The target is cobalamin binding intrinsic factor-like, from Veneridae; the sequence shown may be one domain of it.

Target sequence: MDTKLLVIVLCLMVTVSWTQDDQCKEGKRCRKFFQYTINNQLQKPYFRSSINLRVYPFVRMIRYMEEAVLINPEGFINFRANFTSPYGYYVDTIHLLTEAYKVNKTYWQISNSSGPLDVGVSSYKPVPGDKILFNFTQGGHCGRN

Starting binder, a 65-residue minibinder: MSYTREEMAKFLKKHLSKRINIAPALIIARRILREIKENPEGVTPEDIDEFERVLDGEISPESLN

In silico complex, binder last:
């Protein structure tokens, strides 16, 4: 990894974290934020992490997933996605946990308050008040990530 | 720190077109794109839009020339 790239990433990480924290904690209702949660209670090691992220116009879910890794690298660590046509990025790995649908029917199910999403992270645009959950799931595949 | 269109396109194809796309690669690509926007030498606004669409998954990294 290029040293100058590393310096840029580190500087931006600090700036983003500061901005997000200040606005939510002023005692105002967090009407401009959505909650992004990753949850694995299926396969050891178990984990659950949540973050409130400021909603920006027309920003797609995958950008917020990047932001979560930047703001809280301990809780979110990493994700992997592969480009697929025509649906965009397909997320197969979150934290350090990769799906194995062909082997054991495991996958990352994405849902909001209304149920499983019918579009992936390249298309979904969170709105204020959304609660987006990535849940490591086994069995019937009822939604796309 | 400035990148040409050719250098950025090579970066995106190398790191985002394979089966293993990871968050650090996307994060680094967005930071490089921000740097390009601050010093757009040899990179057009249309190039920048195309790079944004690749990062969001609207078009394939392999579509870049």
């Amino acid at each position: 990894m290029d040293t100058k790239l590393l310096v840029i990433v580190l500087c931006l990480m600090v700036t983003v974290s500061w901005t997000q924290d200040d606005q939510c904690k002023e005692g105002k209702r967090c009407r401009k934020f959505f909650q992004y949660t990753i949850n694995n209670q299926l396969q050891k090691p178990y984990f659950r992490s949540s973050i409130n992220l400021r909603v920006y116009p027309f920003v797609r879910m995958i950008r917020y997933m990047e932001e979560a890794v930047l703001i809280n690298p301990e809780g979110f660590i990493n994700f992997r996605a592969n480009f697929t046509s025509p649906y965009g990025y397909y997320v197969d790995t979150i934290h350090l946990l990769t799906e194995a649908y062909k082997v054991n029917k495991t996958y990352w199910q994405i849902s909001n308050s209304s149920g499983p999403l019918d579009v992936g992270v390249s298309s979904y645009k969170p709105v204020p008040g959304d609660k987006i959950l990535f849940n490591f799931t086994q069995g019937g595949h009822c939604g796309r990530n | 720190m400035s990148y040409t269109r050719e250098e950025m396109a090579k970066f995106l194809k190398k790191h985002l077109s394979k089966r293993i796309n990871i968050a650090p690669a996307l994060i680094i690509a967005r930071r490089i794109l921000r740097e390009i926007k601050e010093n757009p030498e040899g990179v057009t606004p249309e190039d920048i839009d195309e790079f944004e669409r690749v990062l969001d998954g609207e078009i394939s990294p392999e579509s870049l020339n």

Structures and effects alike are computed, the effects from interface scores, and nothing here has been measured by experiment.

The first trial makes the replacement p.Arg31Trp in the starting design, which is the first incumbent. Were the binder to take on p.Arg31Trp, the predicted result would be no real change in binding. Arg31 sits on the binder's helix 2 and rests against the target's Ile8. Trp31 trades that for a light touch on the target's Leu10, and the binder's Pro24 loses its packing on the target's Asn78. A large aromatic ring could suit this greasy patch, but it seems to find no firm place there. The starting design remains the incumbent.

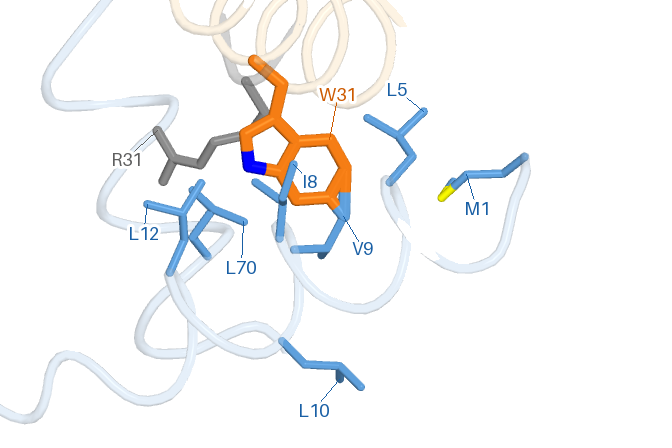
Close-up of p.Arg31Trp, with the old side chain in gray, the new one in orange, and target residues including Ile8, Leu10 and Leu70 in blue. Only one of the repeated predictions is pictured each time, with dashes for its possible hydrogen bonds; a bond that most other predictions lack is treated as absent in the text.

The second trial is p.Gly57Asn, in a binder loop. With p.Gly57Asn, the binder is predicted to bind the target much less tightly. Gly57 has no side chain and makes only light contact with the target's Phe83, Gly88, Tyr89 and Ser122. With Asn57, the model no longer settles on a trustworthy placement, so there are no new contacts to compare. A likely reason is size: even a modest side chain may be too much where the loop runs this close to the target. The incumbent stays.

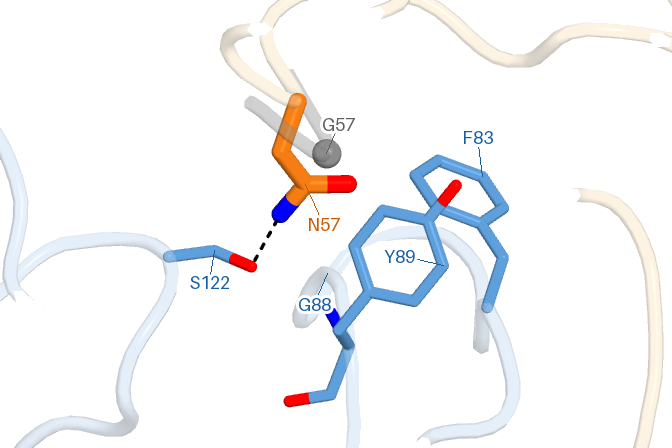
Close-up of p.Gly57Asn beside the target's Phe83, Gly88, Tyr89 and Ser122.

The third trial is p.Ala23Asn, on helix 2. The predicted binding call for p.Ala23Asn against the target is a loss. Ala23 packs on the target's Asn78 and Phe79, and its backbone hydrogen-bonds with the backbone of Phe79. Asn23 keeps the packing on Phe79 but loses the rest. Nearby, the binder's Pro24 comes away from Asn78, and its Ile27 from Glu66 and Val69. The bulkier, polar side chain probably fits poorly in a place that suits a small, nonpolar one. The incumbent is unchanged.

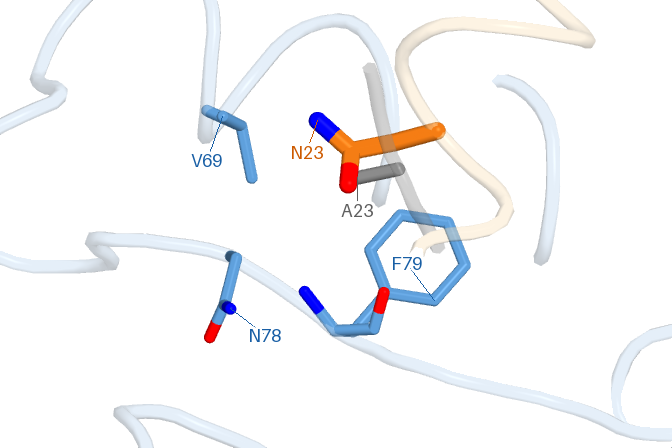
Close-up of p.Ala23Asn, with the target's Val69, Asn78 and Phe79.

The fourth trial is p.Ile32Phe, also on helix 2. With p.Ile32Phe, the modelled binder holds the target about as firmly as before. Ile32 has no steady contact with the target, and neither does Phe32. Exchanging one nonpolar side chain for a larger one probably counts for little where neither reaches the partner. The starting design is still the one to beat.

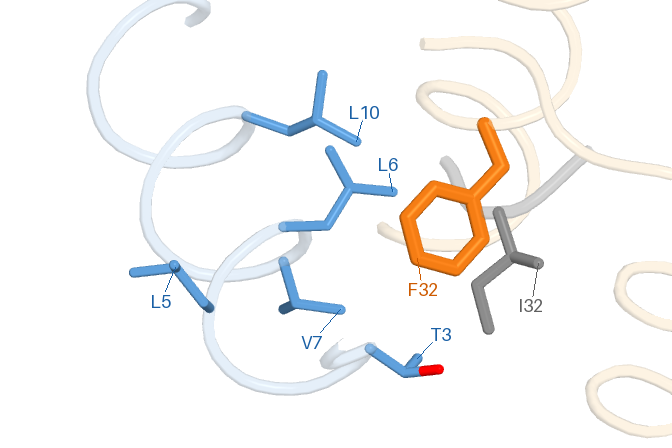
Close-up of p.Ile32Phe, with nearby target residues including Leu5, Leu6 and Leu10.

The fifth trial returns to position 31 with p.Arg31Met. Comment attached to p.Arg31Met: predicted not to matter much for binding. The contact of Arg31 with the target's Ile8 gives way to packing of Met31 on the target's Leu12. Met is nonpolar and flexible, which plausibly lets it find a partner here, yet the new contact brings no clear benefit. Like Trp before it, Met leaves the incumbent in place.

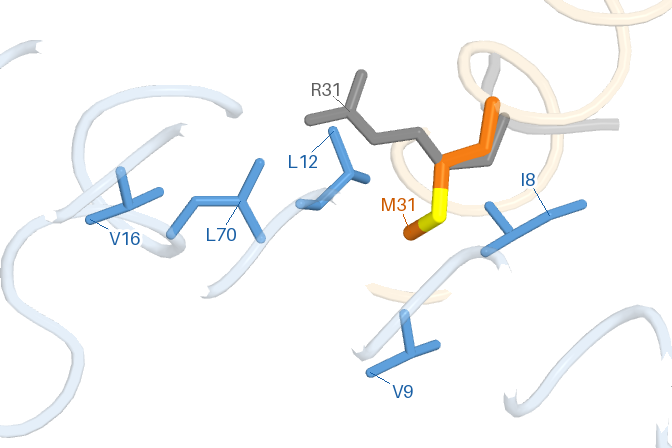
Close-up of p.Arg31Met, with target residues including Ile8, Leu12 and Leu70.

The sixth trial is p.Arg30Gln, one position back on helix 2. Were the binder to take on p.Arg30Gln, the predicted result would be a large loss of binding. Arg30 forms a salt bridge with the target's Glu66 and packs on both Glu66 and Arg63, although its charge lies close to the like charge of Arg63. Gln30 is polar but uncharged, so it cannot make that salt bridge, and the model finds no reliable pose. The lost charge pairing probably outweighs any relief from the repulsion. The incumbent is kept.

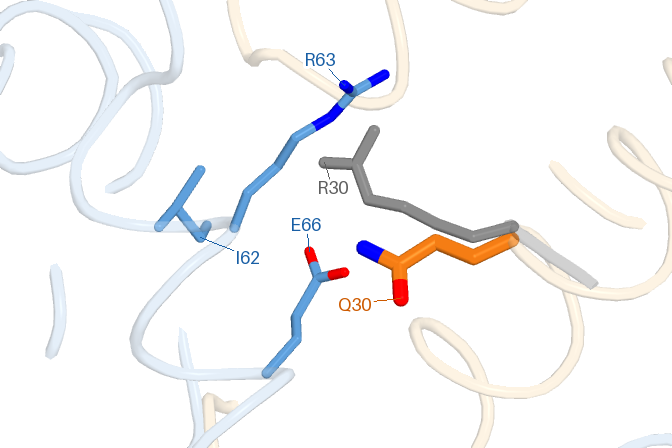
Close-up of p.Arg30Gln, the variant laid onto the earlier design's pose, with the target's Ile62, Arg63 and Glu66.

The seventh trial is p.Ile27Gly, in the middle of helix 2. With p.Ile27Gly, the binder is expected to bind the target far less tightly. Ile27 packs on the target's Glu66, Val69 and Leu70. Gly27 has no side chain to fill that space, and the predicted placement becomes unreliable. Loss of nonpolar contact is the simplest reading, though glycine also tends to loosen a helix. The starting design stands.

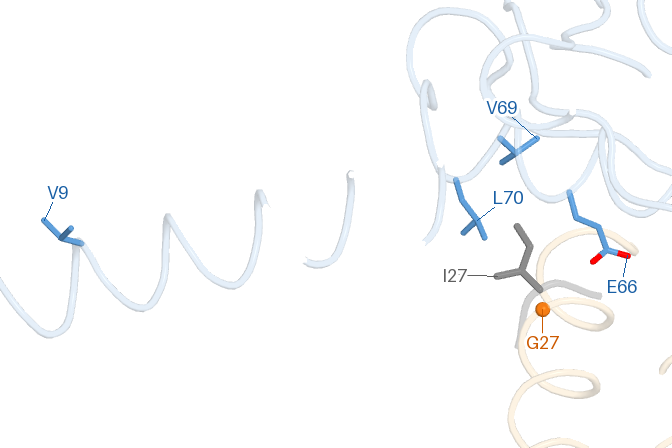
Close-up of p.Ile27Gly, with the target's Val9, Glu66, Val69 and Leu70.

The eighth trial goes back to the loop with p.Gly57Tyr. The predicted binding call for p.Gly57Tyr is a loss. In isolation the new side chain looks productive: Tyr57 packs on the target's Ile62, Glu66 and Tyr89 and hydrogen-bonds to Glu66. But the whole pose shifts. The binder's Arg19 gains a backbone-to-backbone hydrogen bond with the target's Phe83, and Asn21 gains packing on Tyr89, while Pro24 leaves Asn78 and Leu26 leaves Ile62 and Phe79. The large ring probably makes its own contacts at the expense of established ones. The incumbent does not change.

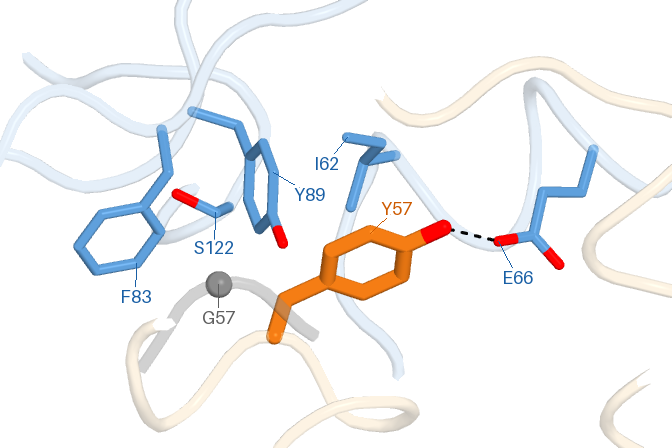
Close-up of p.Gly57Tyr, with target residues including Ile62, Glu66 and Tyr89.

The ninth trial is p.Ile22Thr, on the binder's strand 1. With p.Ile22Thr, the modelled binder holds the target more firmly. Ile22 packs on the target's Arg80, whereas Thr22 only brushes Asn78, Phe79 and Arg80, and Pro24 loses its packing on Asn78. These contacts do not explain the gain. At most, a smaller and more polar side chain may be more at ease beside a charged arginine. The design carrying Thr22 becomes the new incumbent.

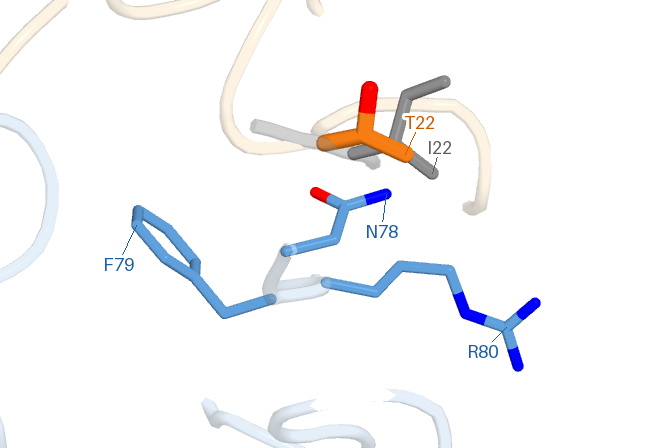
Close-up of p.Ile22Thr, with the target's Asn78, Phe79 and Arg80.

The tenth trial adds p.Leu26Val, on helix 2, to the Thr22 design. Comment attached to p.Leu26Val: predicted to hurt binding badly. In the incumbent, Leu26 packs on the target's Ile62, Glu66, Phe79 and Tyr89; Val26 keeps only Glu66. The pose shifts, and the binder's Ala23 loses Asn78 while Ile27 loses Glu66 and Val69. The shorter side chain probably cannot fill the space that leucine occupies. The Thr22 design remains the incumbent.

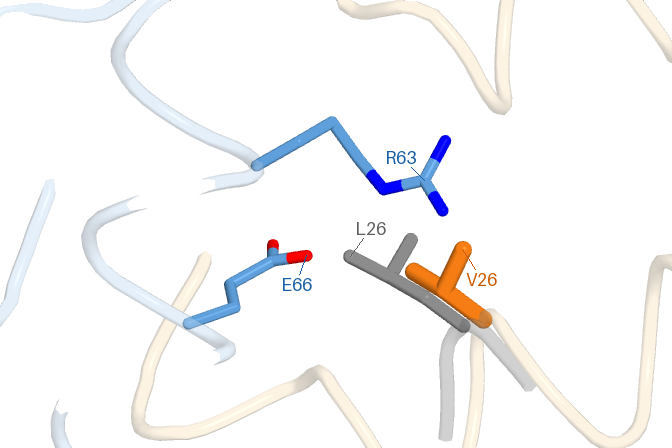
Close-up of p.Leu26Val, the old binder laid onto the new pose, with the target's Arg63 and Glu66.

The eleventh trial is p.Ile59Val, in a binder loop. Were the binder to take on p.Ile59Val, the predicted result would be little or no change in binding. Ile59 lightly touches the target's Phe83, and so does Val59. Both are nonpolar and close in size, so a near-equal result is unsurprising. The incumbent stays as it is.

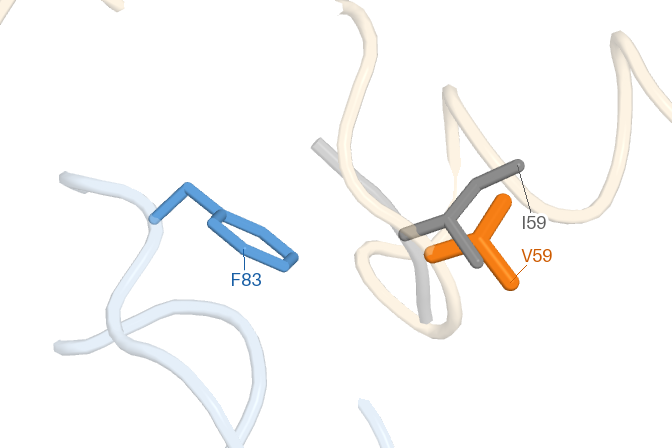
Close-up of p.Ile59Val beside the target's Phe83.

The twelfth trial is p.Glu58Met, next door in the same loop. With p.Glu58Met, the binder is predicted to bind the target much less tightly. Glu58 packs on the target's Arg60 and forms a salt bridge with it. Met58 is of similar length but carries no charge, and the model loses confidence in where the binder sits. The missing charge is the likeliest cause. The incumbent is retained.

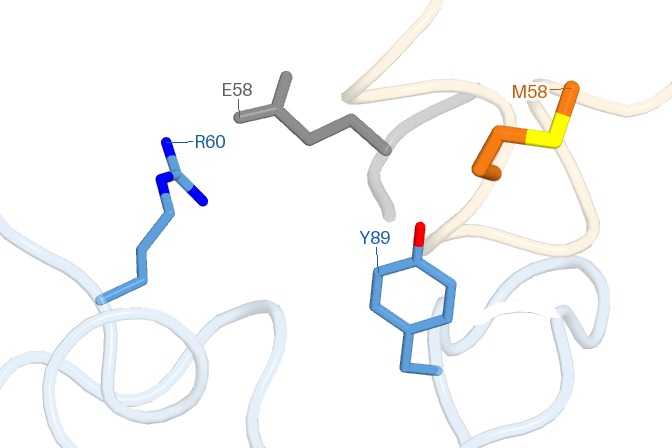
Close-up of p.Glu58Met, the variant laid onto the earlier design's pose, with the target's Arg60 and Tyr89.

The thirteenth trial revisits helix 2 with p.Ile27Tyr. The predicted binding call for p.Ile27Tyr is a heavy loss. Ile27 packs on the target's Glu66, Val69 and Leu70, and with Tyr27 no pose can be relied on. Glycine at this position removes the side chain; tyrosine enlarges it and adds a polar hydroxyl. That both fare so badly suggests a site that wants a nonpolar side chain of middling size. The incumbent is unaltered.

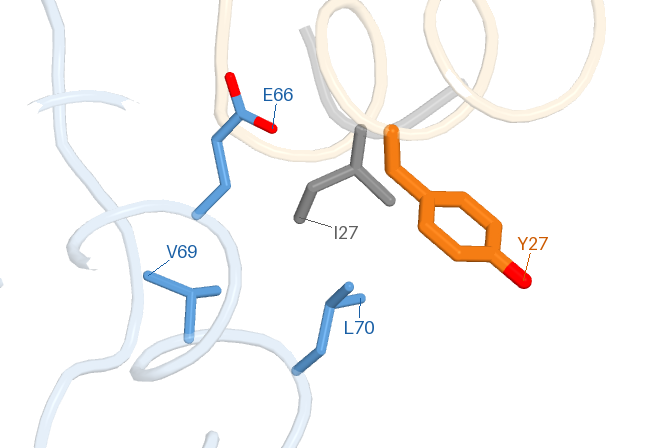
Close-up of p.Ile27Tyr, with the target's Glu66, Val69 and Leu70.

The fourteenth trial is p.Asp56Glu, on the binder's helix 3. With p.Asp56Glu, the modelled binder holds the target less firmly. Asp56 packs on the target's Arg60 and forms a salt bridge with it, while its backbone hydrogen-bonds to the target's Ser122. Glu56 keeps the packing and the backbone bond but loses the salt bridge. The charge is the same, so the extra length is the probable culprit. The Thr22 design continues as the incumbent.

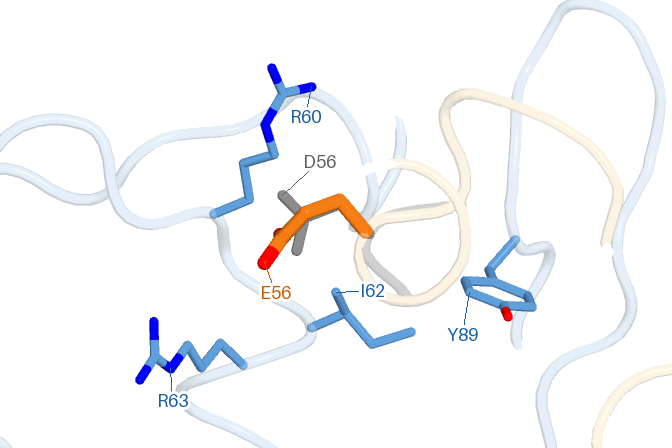
Close-up of p.Asp56Glu, with the target's Arg60, Ile62, Arg63 and Tyr89.

The fifteenth trial is p.Ile59Met, back in the loop. Comment attached to p.Ile59Met: predicted to make little difference to binding. Met59, like Ile59, only grazes the target's Phe83. Elsewhere, the backbone of the binder's Leu55 gains a hydrogen bond to the target's Tyr89, with no clear gain to show for it. A light contact between nonpolar groups probably tolerates such exchanges. The incumbent holds its place.

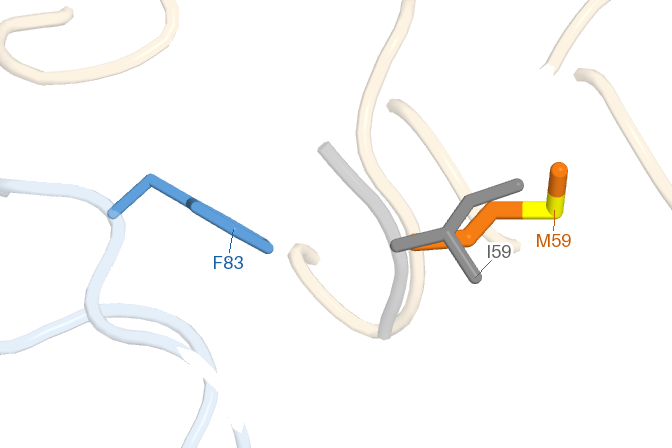
Close-up of p.Ile59Met beside the target's Phe83.

The sixteenth trial is p.Asn21Ala, on strand 1. Were the binder to take on p.Asn21Ala, the predicted result would be a large improvement in binding. Asn21 bonds with the target's Ala81 through its backbone, and its side chain also hydrogen-bonds to the backbone of Ala81. Ala21 gives up the side-chain bond, keeps the backbone one, and packs on the target's Tyr89. The binder's Arg19 gains packing on Phe83, while Leu26 loses Tyr89. A small nonpolar side chain probably suits the aromatic Tyr89 better than a polar one. The design with Thr22 and Ala21 is the new incumbent.

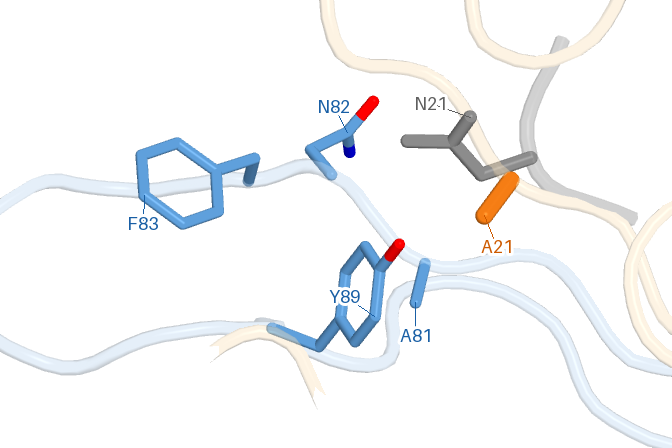
Close-up of p.Asn21Ala, with the target's Ala81, Asn82, Phe83 and Tyr89.

The seventeenth trial is p.Leu26Ile, on helix 2. With p.Leu26Ile, the binder is predicted to bind the target less tightly. Leu26 packs on the target's Ile62, Glu66 and Phe79. Ile26 keeps Glu66 and Phe79 and picks up Tyr89, but loses Ile62; the backbone of Leu55 also gains a hydrogen bond to Tyr89. Isoleucine matches leucine in size and polarity, so the different branching probably matters. The incumbent is not displaced.

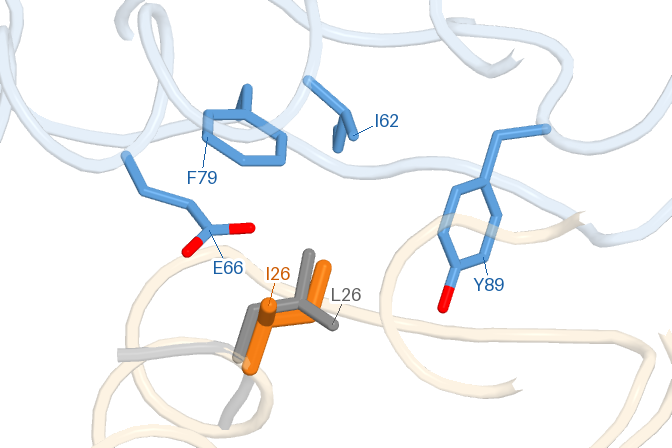
Close-up of p.Leu26Ile, with the target's Ile62, Glu66, Phe79 and Tyr89.

That was the last trial. The best design overall carries p.Asn21Ala/p.Ile22Thr, and its predicted binding is far better than that of the starting design.

Final binder: MSYTREEMAKFLKKHLSKRIATAPALIIARRILREIKENPEGVTPEDIDEFERVLDGEISPESLN

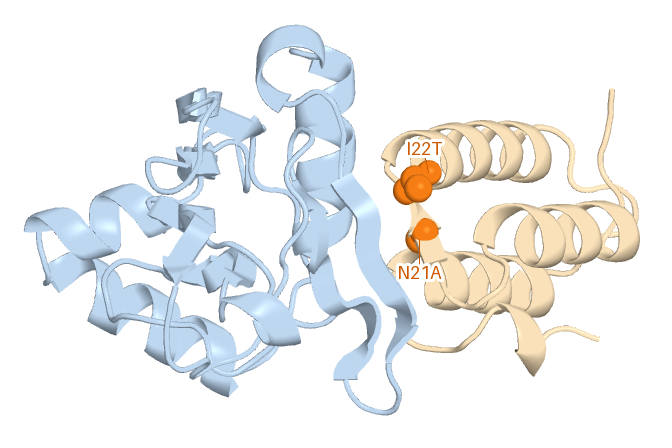
The whole final complex, target in pale blue and binder in pale orange, with the side chains that differ from the start, Ala21 and Thr22, as orange spheres.

What, then, does this target want from a binder? The predictions favor a nonpolar core on helix 2, set against the target's Ile62, Glu66, Val69, Leu70 and Phe79. Position 26 favors leucine, with isoleucine worse and valine far worse. Position 27 favors isoleucine over both glycine and tyrosine, and position 23 favors small alanine over asparagine.

Around that core, charge matters. Arg30 answers the target's Glu66, and Asp56 and Glu58 answer its Arg60. The predictions advise against neutral replacements at 30 and 58, and against lengthening the acid at 56.

On strand 1, alanine at 21 and threonine at 22 are favored, alanine by the larger margin. Alanine was tried only with threonine already present, and the benefit of threonine remains unexplained by its contacts. At position 57, glycine is preferred: both asparagine and tyrosine do worse, even though tyrosine makes new contacts of its own.

Positions 31, 32 and 59 tolerate the replacements tried, so they offer freedom but little predicted reward. The broader lesson is that a new contact helps only if the binder can make it without giving up the placement that the rest of the interface depends on.